# Fitting a nanobody to a Rieske domain-containing protein

A serine near the N-terminus of the target, a Rieske domain-containing protein, lay where two loops of a nanobody met, and it formed hydrogen bonds with both. All structures and binding changes described here were computed predictions, not experimental observations.

Target sequence: MKTSLKENDVKEGKLVKVGIDKKSIVLTRVTGKLYAMDSVCSHKGGPLEQGKLEGYNLICPWHGGHFDIRNAKASPSTHWVTDLHSYPVSVDSADGKISVDTG

Starting nanobody: QVQLVETGGGLVQAGGSLRLSCAASGRTSNLNTMAWFRQAPGTEREFVALINIFGNTDYADSVKGRFVISRDNDKNMAYLQMNSLKSEDTAIYYCGALGPGWLDVGDIPEFYDYWGQGTQVTVSS

A model of the two together, with the target as the first chain:
């Protein structure tokens, strides 16, 4: 579950795609804290890492589905998408690398 | 489209050293991760080492302290220095590379976009 990325490799507001445990995950930083959730939109599979992040609101670039990056819950206002999975993020104290807990 | 070519394999006595090179050519626009995997007869391809575009490295437990991966981003080269070789290191060593769509995929071979044809390393006792 450890990535090869160090904490500062993920910049504030930047959406990046990582592969962990054969899952496609979008990773980002908001107000200094790291967040991780599924990168494949629940509607038509749109690439969430290519979307827009407005505060905690991740917007799919294809059909505009809205997800809260803290918990991967779909916004009620974009009813065509359903909830995705979020994952706890930590930083290994020994080497500073980002870990994502995929269960 | 990217082509990877491994060189530097060969026959070496146990306890010896080899240095493998992986040259990337073609549309090499900033490959993100370069990695070494290996495969012995009758086994699946196993992870050996990776180095990402930031220079961060990871190693399989079986090679930690003996192998060192490095890269030259300007030349699109990756290197694997193999020291204190053991008979169980005998395998075909494959270079793998990750294109710009993924920032990191770790030791999961299915996500790597490009592969070389491999170079044989044989460690005799």
């Amino acid at each position: 579950m450890k990535t090869s990325l160090k904490e500062n490799d993920v910049k504030e507001g930047k959406l990046v795609k990582v592969g962990i445990d054969k899952k496609s995950i979008v990773l980002t930083r908001v107000t200094g804290k790291l967040y991780a959730m599924d990168s494949v939109c629940s509607h038509k599979g749109g690439p969430l890492e290519q979307g827009k992040l407005e505060g905690y609101n991740l917007i799919c670039p294809w059909h505009g589905g809205h997800f809260d990056i803290r918990n991967a819950k779909a916004s009620p206002s974009t009813h065509w998408v359903t909830d995705l999975h979020s994952y706890p993020v930590s930083v290994d104290s020994a080497d500073g690398k980002i870990s994502v807990d995929t269960g | 489209q990217v082509q990877l070519v491994e060189t530097g394999g060969g026959l070496v006595q146990a306890g010896g050293s080899l240095r493998l090179s992986c040259a990337a050519s073609g549309r090499t626009s900033n490959l993100n991760t370069m990695a070494w995997f290996r495969q012995a007869p009758g086994t699946e391809r196993e992870f050996v080492a990776l180095i990402n575009i930031f220079g961060n490295t990871d190693y399989a437990d079986s090679v930690k302290g003996r192998f060192v991966i490095s890269r030259d981003n300007d030349k699109n080269m990756a290197y694997l220095q193999m020291n204190s070789l053991k008979s169980e290191d005998t395998a075909i060593y494959y270079c793998g590379a990750l294109g710009p769509g993924w920032l990191d995929v770790g030791d999961i071979p299915e996500f790597y976009d490009y592969w070389g044809q491999g170079t044989q390393v044989t460690v005799s006792s």

That serine, target Ser4, engaged binder Asn52 and Asn56 in CDR2 and Asp104 in CDR3. CDR3 also paired its backbone with the target strand carrying Lys17 and Gly19. Each variant below made substitutions in the running best nanobody, and residues belong to the binder unless assigned to the target.

## The CDR2 edge

The first variant combined Ile53→Arg and Asp58→Asn. Ile53 had no lasting target contact, whereas Asp58 formed a salt bridge with target Lys97. The predicted effect on binding was favorable, and this became the running best. Asn58 hydrogen-bonded to that lysine and rested against target Ser4, while Arg53 remained unengaged. A neutral amide apparently sufficed here, although neither substitution was tested alone.

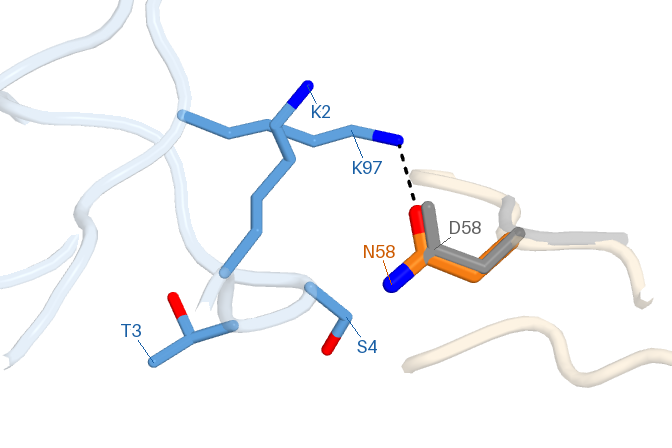
Asp58→Asn, with the old side chain gray, the new one orange, and target residues including Ser4 and Lys97 blue. Here and below, any dashes link polar atoms that lie close in one sampled model; only those that persist from model to model count as bonds in the text.

## CDR3 along the target strand

Asp104→Trp replaced a residue that hydrogen-bonded to target Ser4, lay against target Leu5 and paired its backbone with target Gly19. Once it was made, the modelled interaction was severely undermined. No reliable binding pose emerged, perhaps because this loop could not readily seat a bulky indole.

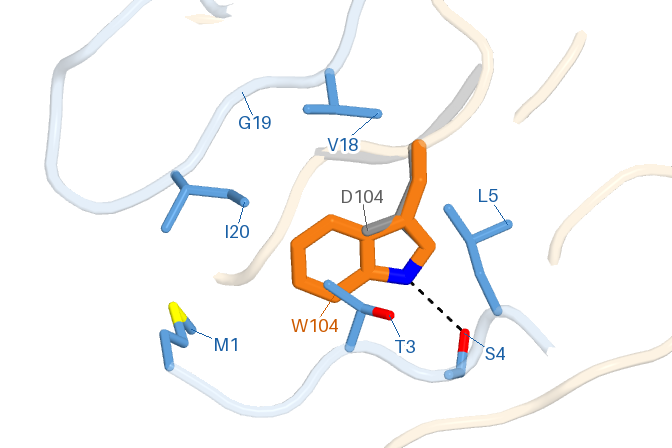
Asp104→Trp beside target Ser4, Leu5 and Gly19.

Asp104→Trp was next paired with Ile108→Asp, which replaced a hydrophobic side chain touching target Ile20, Asp21 and Lys22. As a result, predicted affinity fell sharply. The placement was too uncertain to interpret, but the added carboxylate did not rescue the tryptophan.

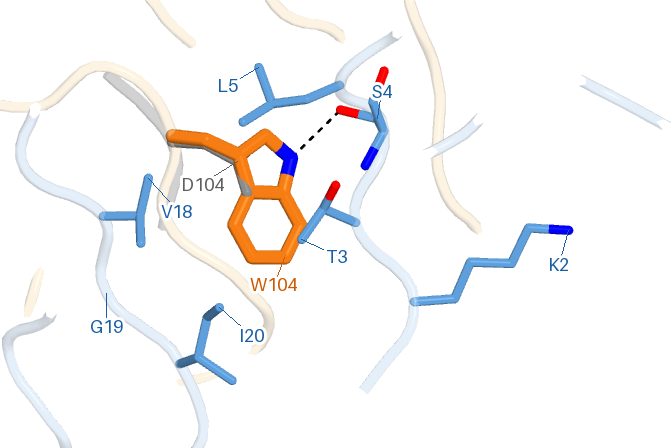
Asp104→Trp near target Thr3, Ser4 and Ile20.

Another variant joined Asp104→Trp to Glu110→Ser, at a CDR3 position that had formed a salt bridge with target Lys22. It was predicted to be a much worse binder than the running best. Its contacts could not be assigned, though losing the charge pair may have added to the difficulty.

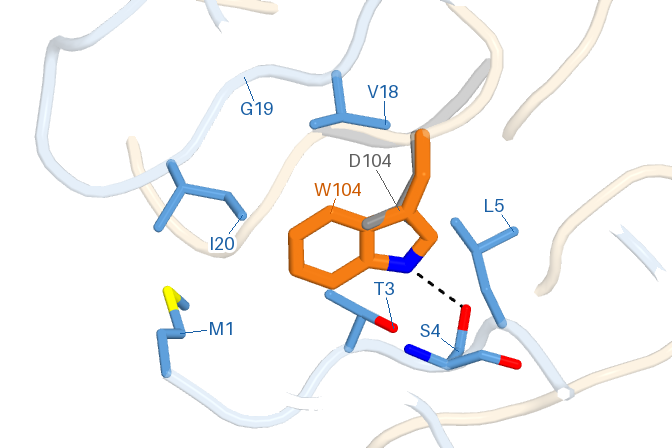
Asp104→Trp with target Met1, Ser4 and Leu5.

## Both loops around target Ser4

Asn52→Asp and Ile108→Asp altered both loops. Asn52 had hydrogen-bonded to the backbone and side chain of target Ser4, and Ile108 had covered target Ile20 through Lys22. The computed effect on binding was strongly unfavorable. No dependable pose was found, and burying extra charge was only one possible cause.

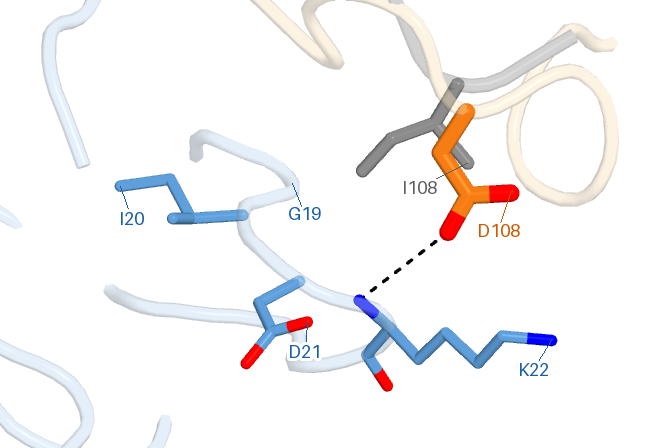
Ile108→Asp beside target Ile20, Asp21 and Lys22.

Asn52→Thr and Asn56→His replaced the CDR2 amides bonded to target Ser4; Asn56 also contacted target Lys6 and Asp9. With both in place, the predicted interaction was greatly weakened. His56 kept those latter contacts and Thr52 still touched the serine, but neither hydrogen-bonded to it, which probably explained the loss.

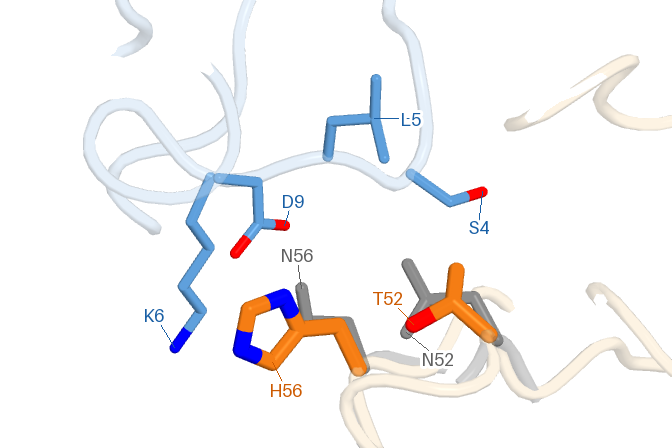
Asn52→Thr and Asn56→His near target Ser4, Lys6 and Asp9.

Asn52→Asp, Asp104→Trp and Ile108→Asp together changed partners of target Ser4, Gly19 and Lys22. Computed affinity consequently dropped steeply. Trp104 spread across target Met1, Thr3, Ser4, Leu5 and Ile20, and Asp108 formed a salt bridge with target Lys22. However, Asp52 only grazed the serine, Phe54 left target Leu5 and Asp9, and Asn56 left target Lys6. The CDR3 gains seemed to come at CDR2's expense.

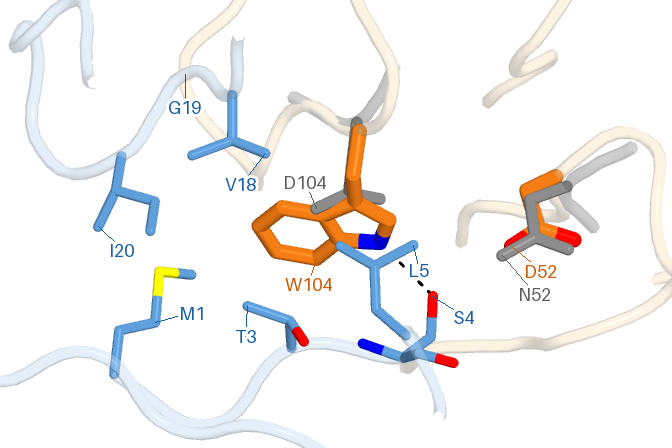
Asp104→Trp and Asn52→Asp among target Met1, Ser4, Leu5 and Ile20.

Asn52→Asp was then made alone, changing an amide bonded to target Ser4. This variant was modelled as a far poorer binder than the running best and could not be placed reliably. An aspartate side chain normally cannot donate a hydrogen bond, so the link to the serine's backbone may have been lost.

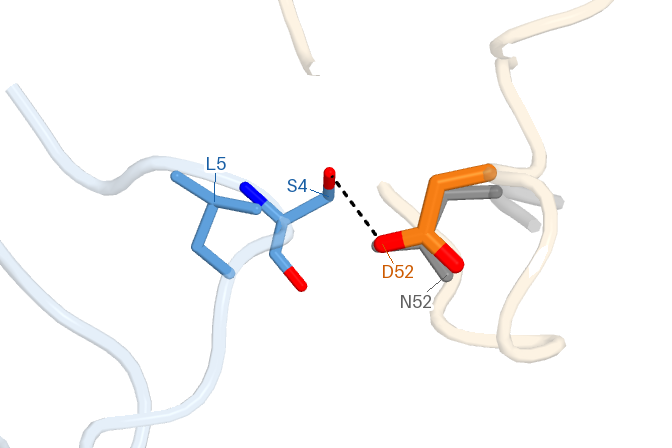
Asn52→Asp beside target Ser4 and Leu5.

Phe54→His came with Gly106→Ala. In CDR2, Phe54 had rested on target Leu5 and Asp9; in CDR3, Gly106 had brushed target Gly19. The expected effect on binding was highly unfavorable, and the pose was uncertain. A more polar ring or a less flexible loop could have been responsible.

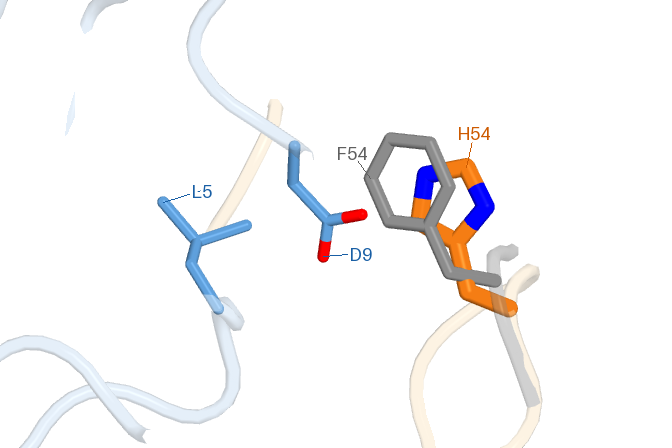
Phe54→His beside target Leu5 and Asp9.

Asn52→Asp, Asp104→Trp and Glu110→Ser replaced hydrogen-bond partners of target Ser4 and the salt-bridge partner of target Lys22. Once they were made, the computed interaction was badly undermined. No trustworthy contacts were available to explain why.

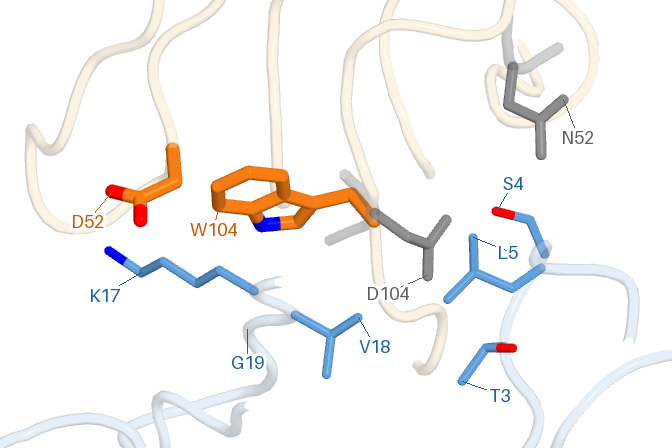
Asp104→Trp and Asn52→Asp near target Ser4, Leu5 and Gly19.

Thr28→Asn in CDR1 and Leu98→Pro in CDR3 accompanied Asp104→Trp. Of the old residues, only Asp104 consistently touched the target, at Ser4, Leu5 and Gly19. As a result of these substitutions, predicted affinity increased greatly, and all three entered the running best.

Trp104 retained hydrogen bonds to target Ser4 and Gly19 while extending its packing to target Met1, Thr3 and Ile20. CDR2 adjusted: Asn56 lost its hydrogen bonds to target Ser4 and Asp9, and Asn58 exchanged target Lys97 for the backbone of target Lys2 and Ser4. Neither Asn28 nor Pro98 engaged the target, yet tryptophan alone had fared poorly, so at least one apparently helped indirectly. Proline restricts the backbone and may have shaped CDR3 to seat the indole.

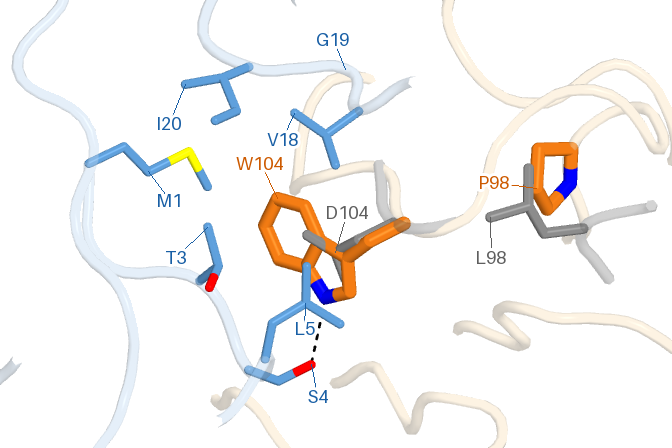
Asp104→Trp and Leu98→Pro, with target Met1, Thr3, Leu5 and Ile20.

In this new background, Asn52→Asp again replaced the amide bonded to target Ser4. The variant was predicted to bind better than the running best and succeeded it. Asp52 kept a hydrogen bond to the serine and touched target Leu5, despite approaching the like charge of target Asp9. Asn56 recovered its lost hydrogen bonds, and Asn58 returned from the serine's backbone to target Lys97. Restoring that network may explain why a previously harmful substitution now helped.

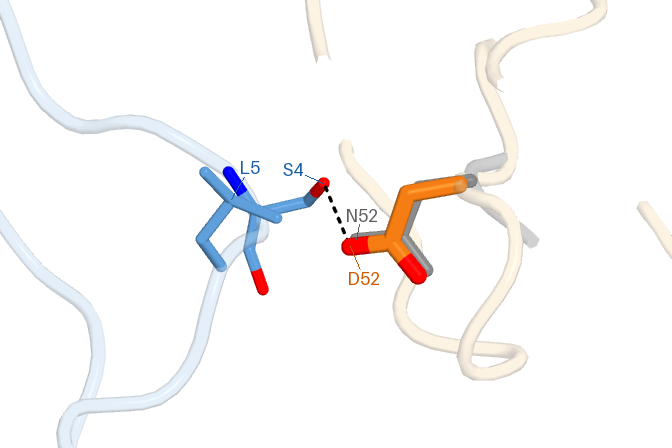
Asn52→Asp with target Ser4 and Leu5.

Asp52→Asn, Pro98→Leu and Trp104→Asp restored starting residues. Asp52 had touched target Ser4 and Leu5, Trp104 had reached target Met1 and Ile20, and Pro98 had no stable contact. The predicted effect on binding was very unfavorable. Asn52 and Asp104 both bonded to the serine, but the indole's broad packing vanished, as did a backbone bond between Gly106 and target Gly19. Polar contacts to the serine apparently could not compensate.

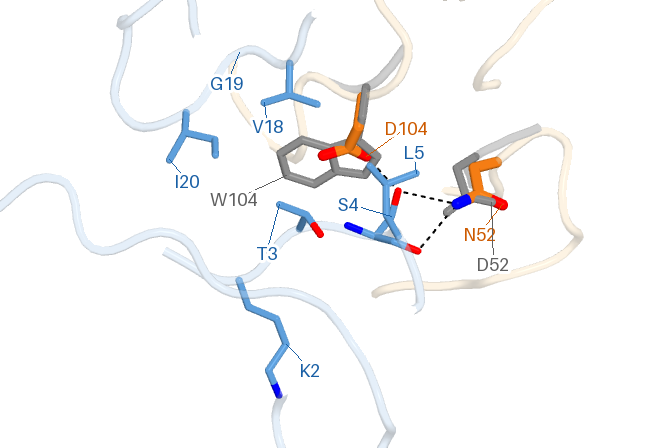
Trp104→Asp and Asp52→Asn near target Ser4, Leu5 and Gly19.

## Packing around target Leu5 and Met1

Phe54→Ser and Gly106→Ala changed the ring lying on target Leu5 and Asp9 and the glycine bonded to target Gly19. Once both were made, the modelled interaction was much weaker. Ala106 kept the backbone bond and touched target Met1, which Trp104 no longer reached. Ser54 scarcely met target Asp9, and Asn56 lost its bond there. Either the missing ring or crowding by the new methyl group could have contributed.

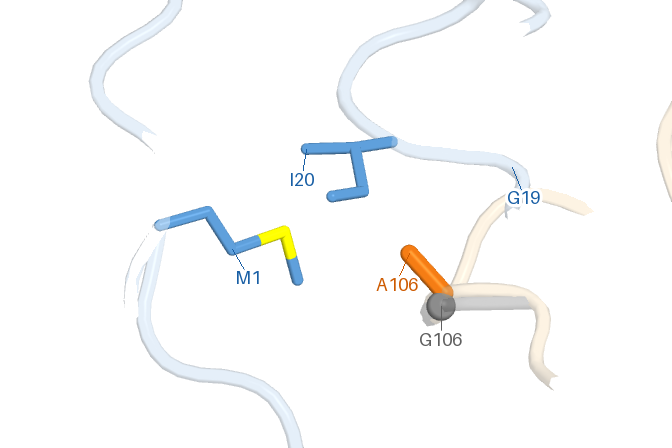
Gly106→Ala beside target Met1, Gly19 and Ile20.

Asp52→Leu replaced the carboxylate contacting target Ser4 and Leu5 with a hydrocarbon. As a result, expected affinity decreased sharply. Leu52 touched the serine without hydrogen-bonding, while Phe54 lost its packing and Asn56 left target Lys6. Asn58 gained bonds to the serine, but a hydrogen bond from position 52 seemed necessary to align CDR2.

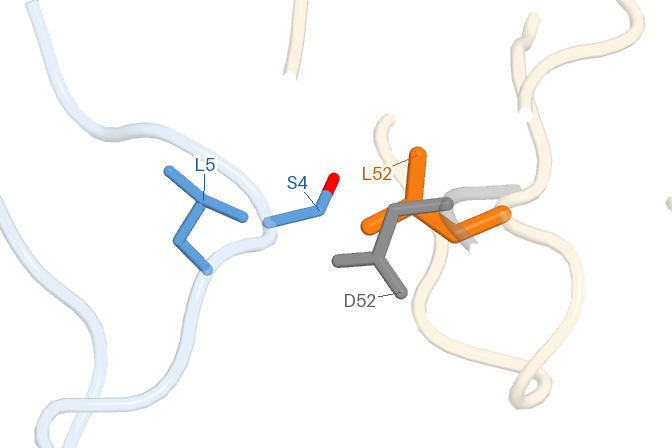
Asp52→Leu beside target Ser4 and Leu5.

Trp104→Asp alone removed the indole from target Met1, Thr3, Leu5 and Ile20. This variant was computed to be a far worse binder than the running best, with no convincing pose. The design had apparently come to depend on the tryptophan's packing.

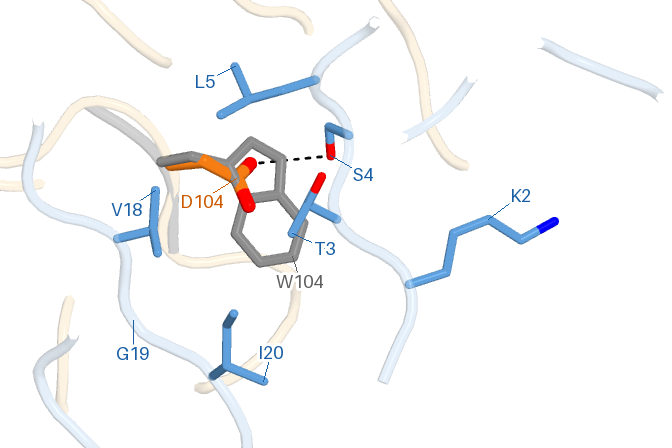
Trp104→Asp near target Thr3, Leu5 and Ile20.

Asn58→Asp, Gly106→Val and Asp107→Leu were made together. Asn58 had contacted target Lys2, Ser4 and Lys97, Gly106 had bonded to target Gly19, and Asp107 had leaned on target Met1. The predicted effect on binding was strongly unfavorable. The geometry remained unresolved; a branched valine may have distorted CDR3, but no single substitution could be blamed.

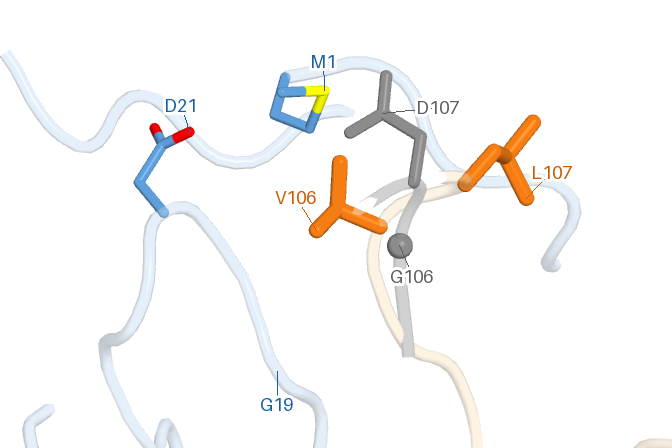
Gly106→Val and Asp107→Leu near target Met1, Gly19 and Asp21.

## The whole interface

The overall best design carried Thr28→Asn, Asn52→Asp, Ile53→Arg, Asp58→Asn, Leu98→Pro and Asp104→Trp. It was predicted to bind far better than the starting nanobody, through a confidently modelled interface.

Final nanobody: QVQLVETGGGLVQAGGSLRLSCAASGRNSNLNTMAWFRQAPGTEREFVALIDRFGNTNYADSVKGRFVISRDNDKNMAYLQMNSLKSEDTAIYYCGAPGPGWLWVGDIPEFYDYWGQGTQVTVSS

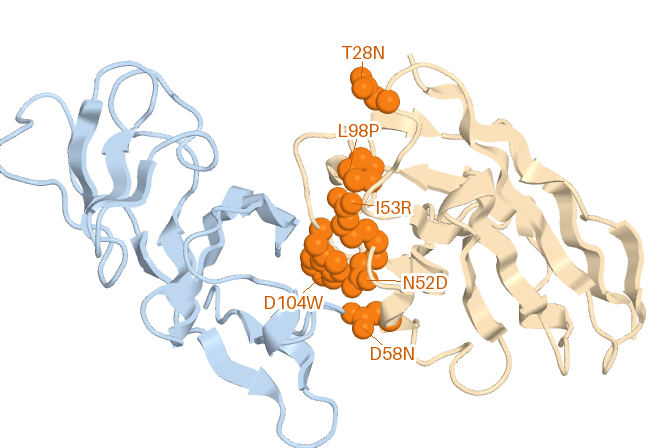
The final complex, with the target pale blue, the binder pale orange and side chains differing from the start as orange spheres.

In CDR2, the predictions favored compact hydrogen-bonding side chains at positions 52, 56 and 58 around target Ser4, with a hydrophobic ring at 54 against target Leu5. In CDR3, they favored backbone pairing of Leu103, Trp104 and Gly106 with target Lys17 and Gly19, flanked by nonpolar packing from Trp102, Ile108 and Phe111.

Context mattered. The large aromatic at 104 was favored only alongside Pro98 and Asn28, and aspartate at 52 only after those three were present. The predictions argued against leucine at 52 and against returning a seated Trp104 to aspartate. Less decisively, because they came in combinations, polar replacements at 54, larger residues at 106 and aspartate at 108 were also changes to avoid.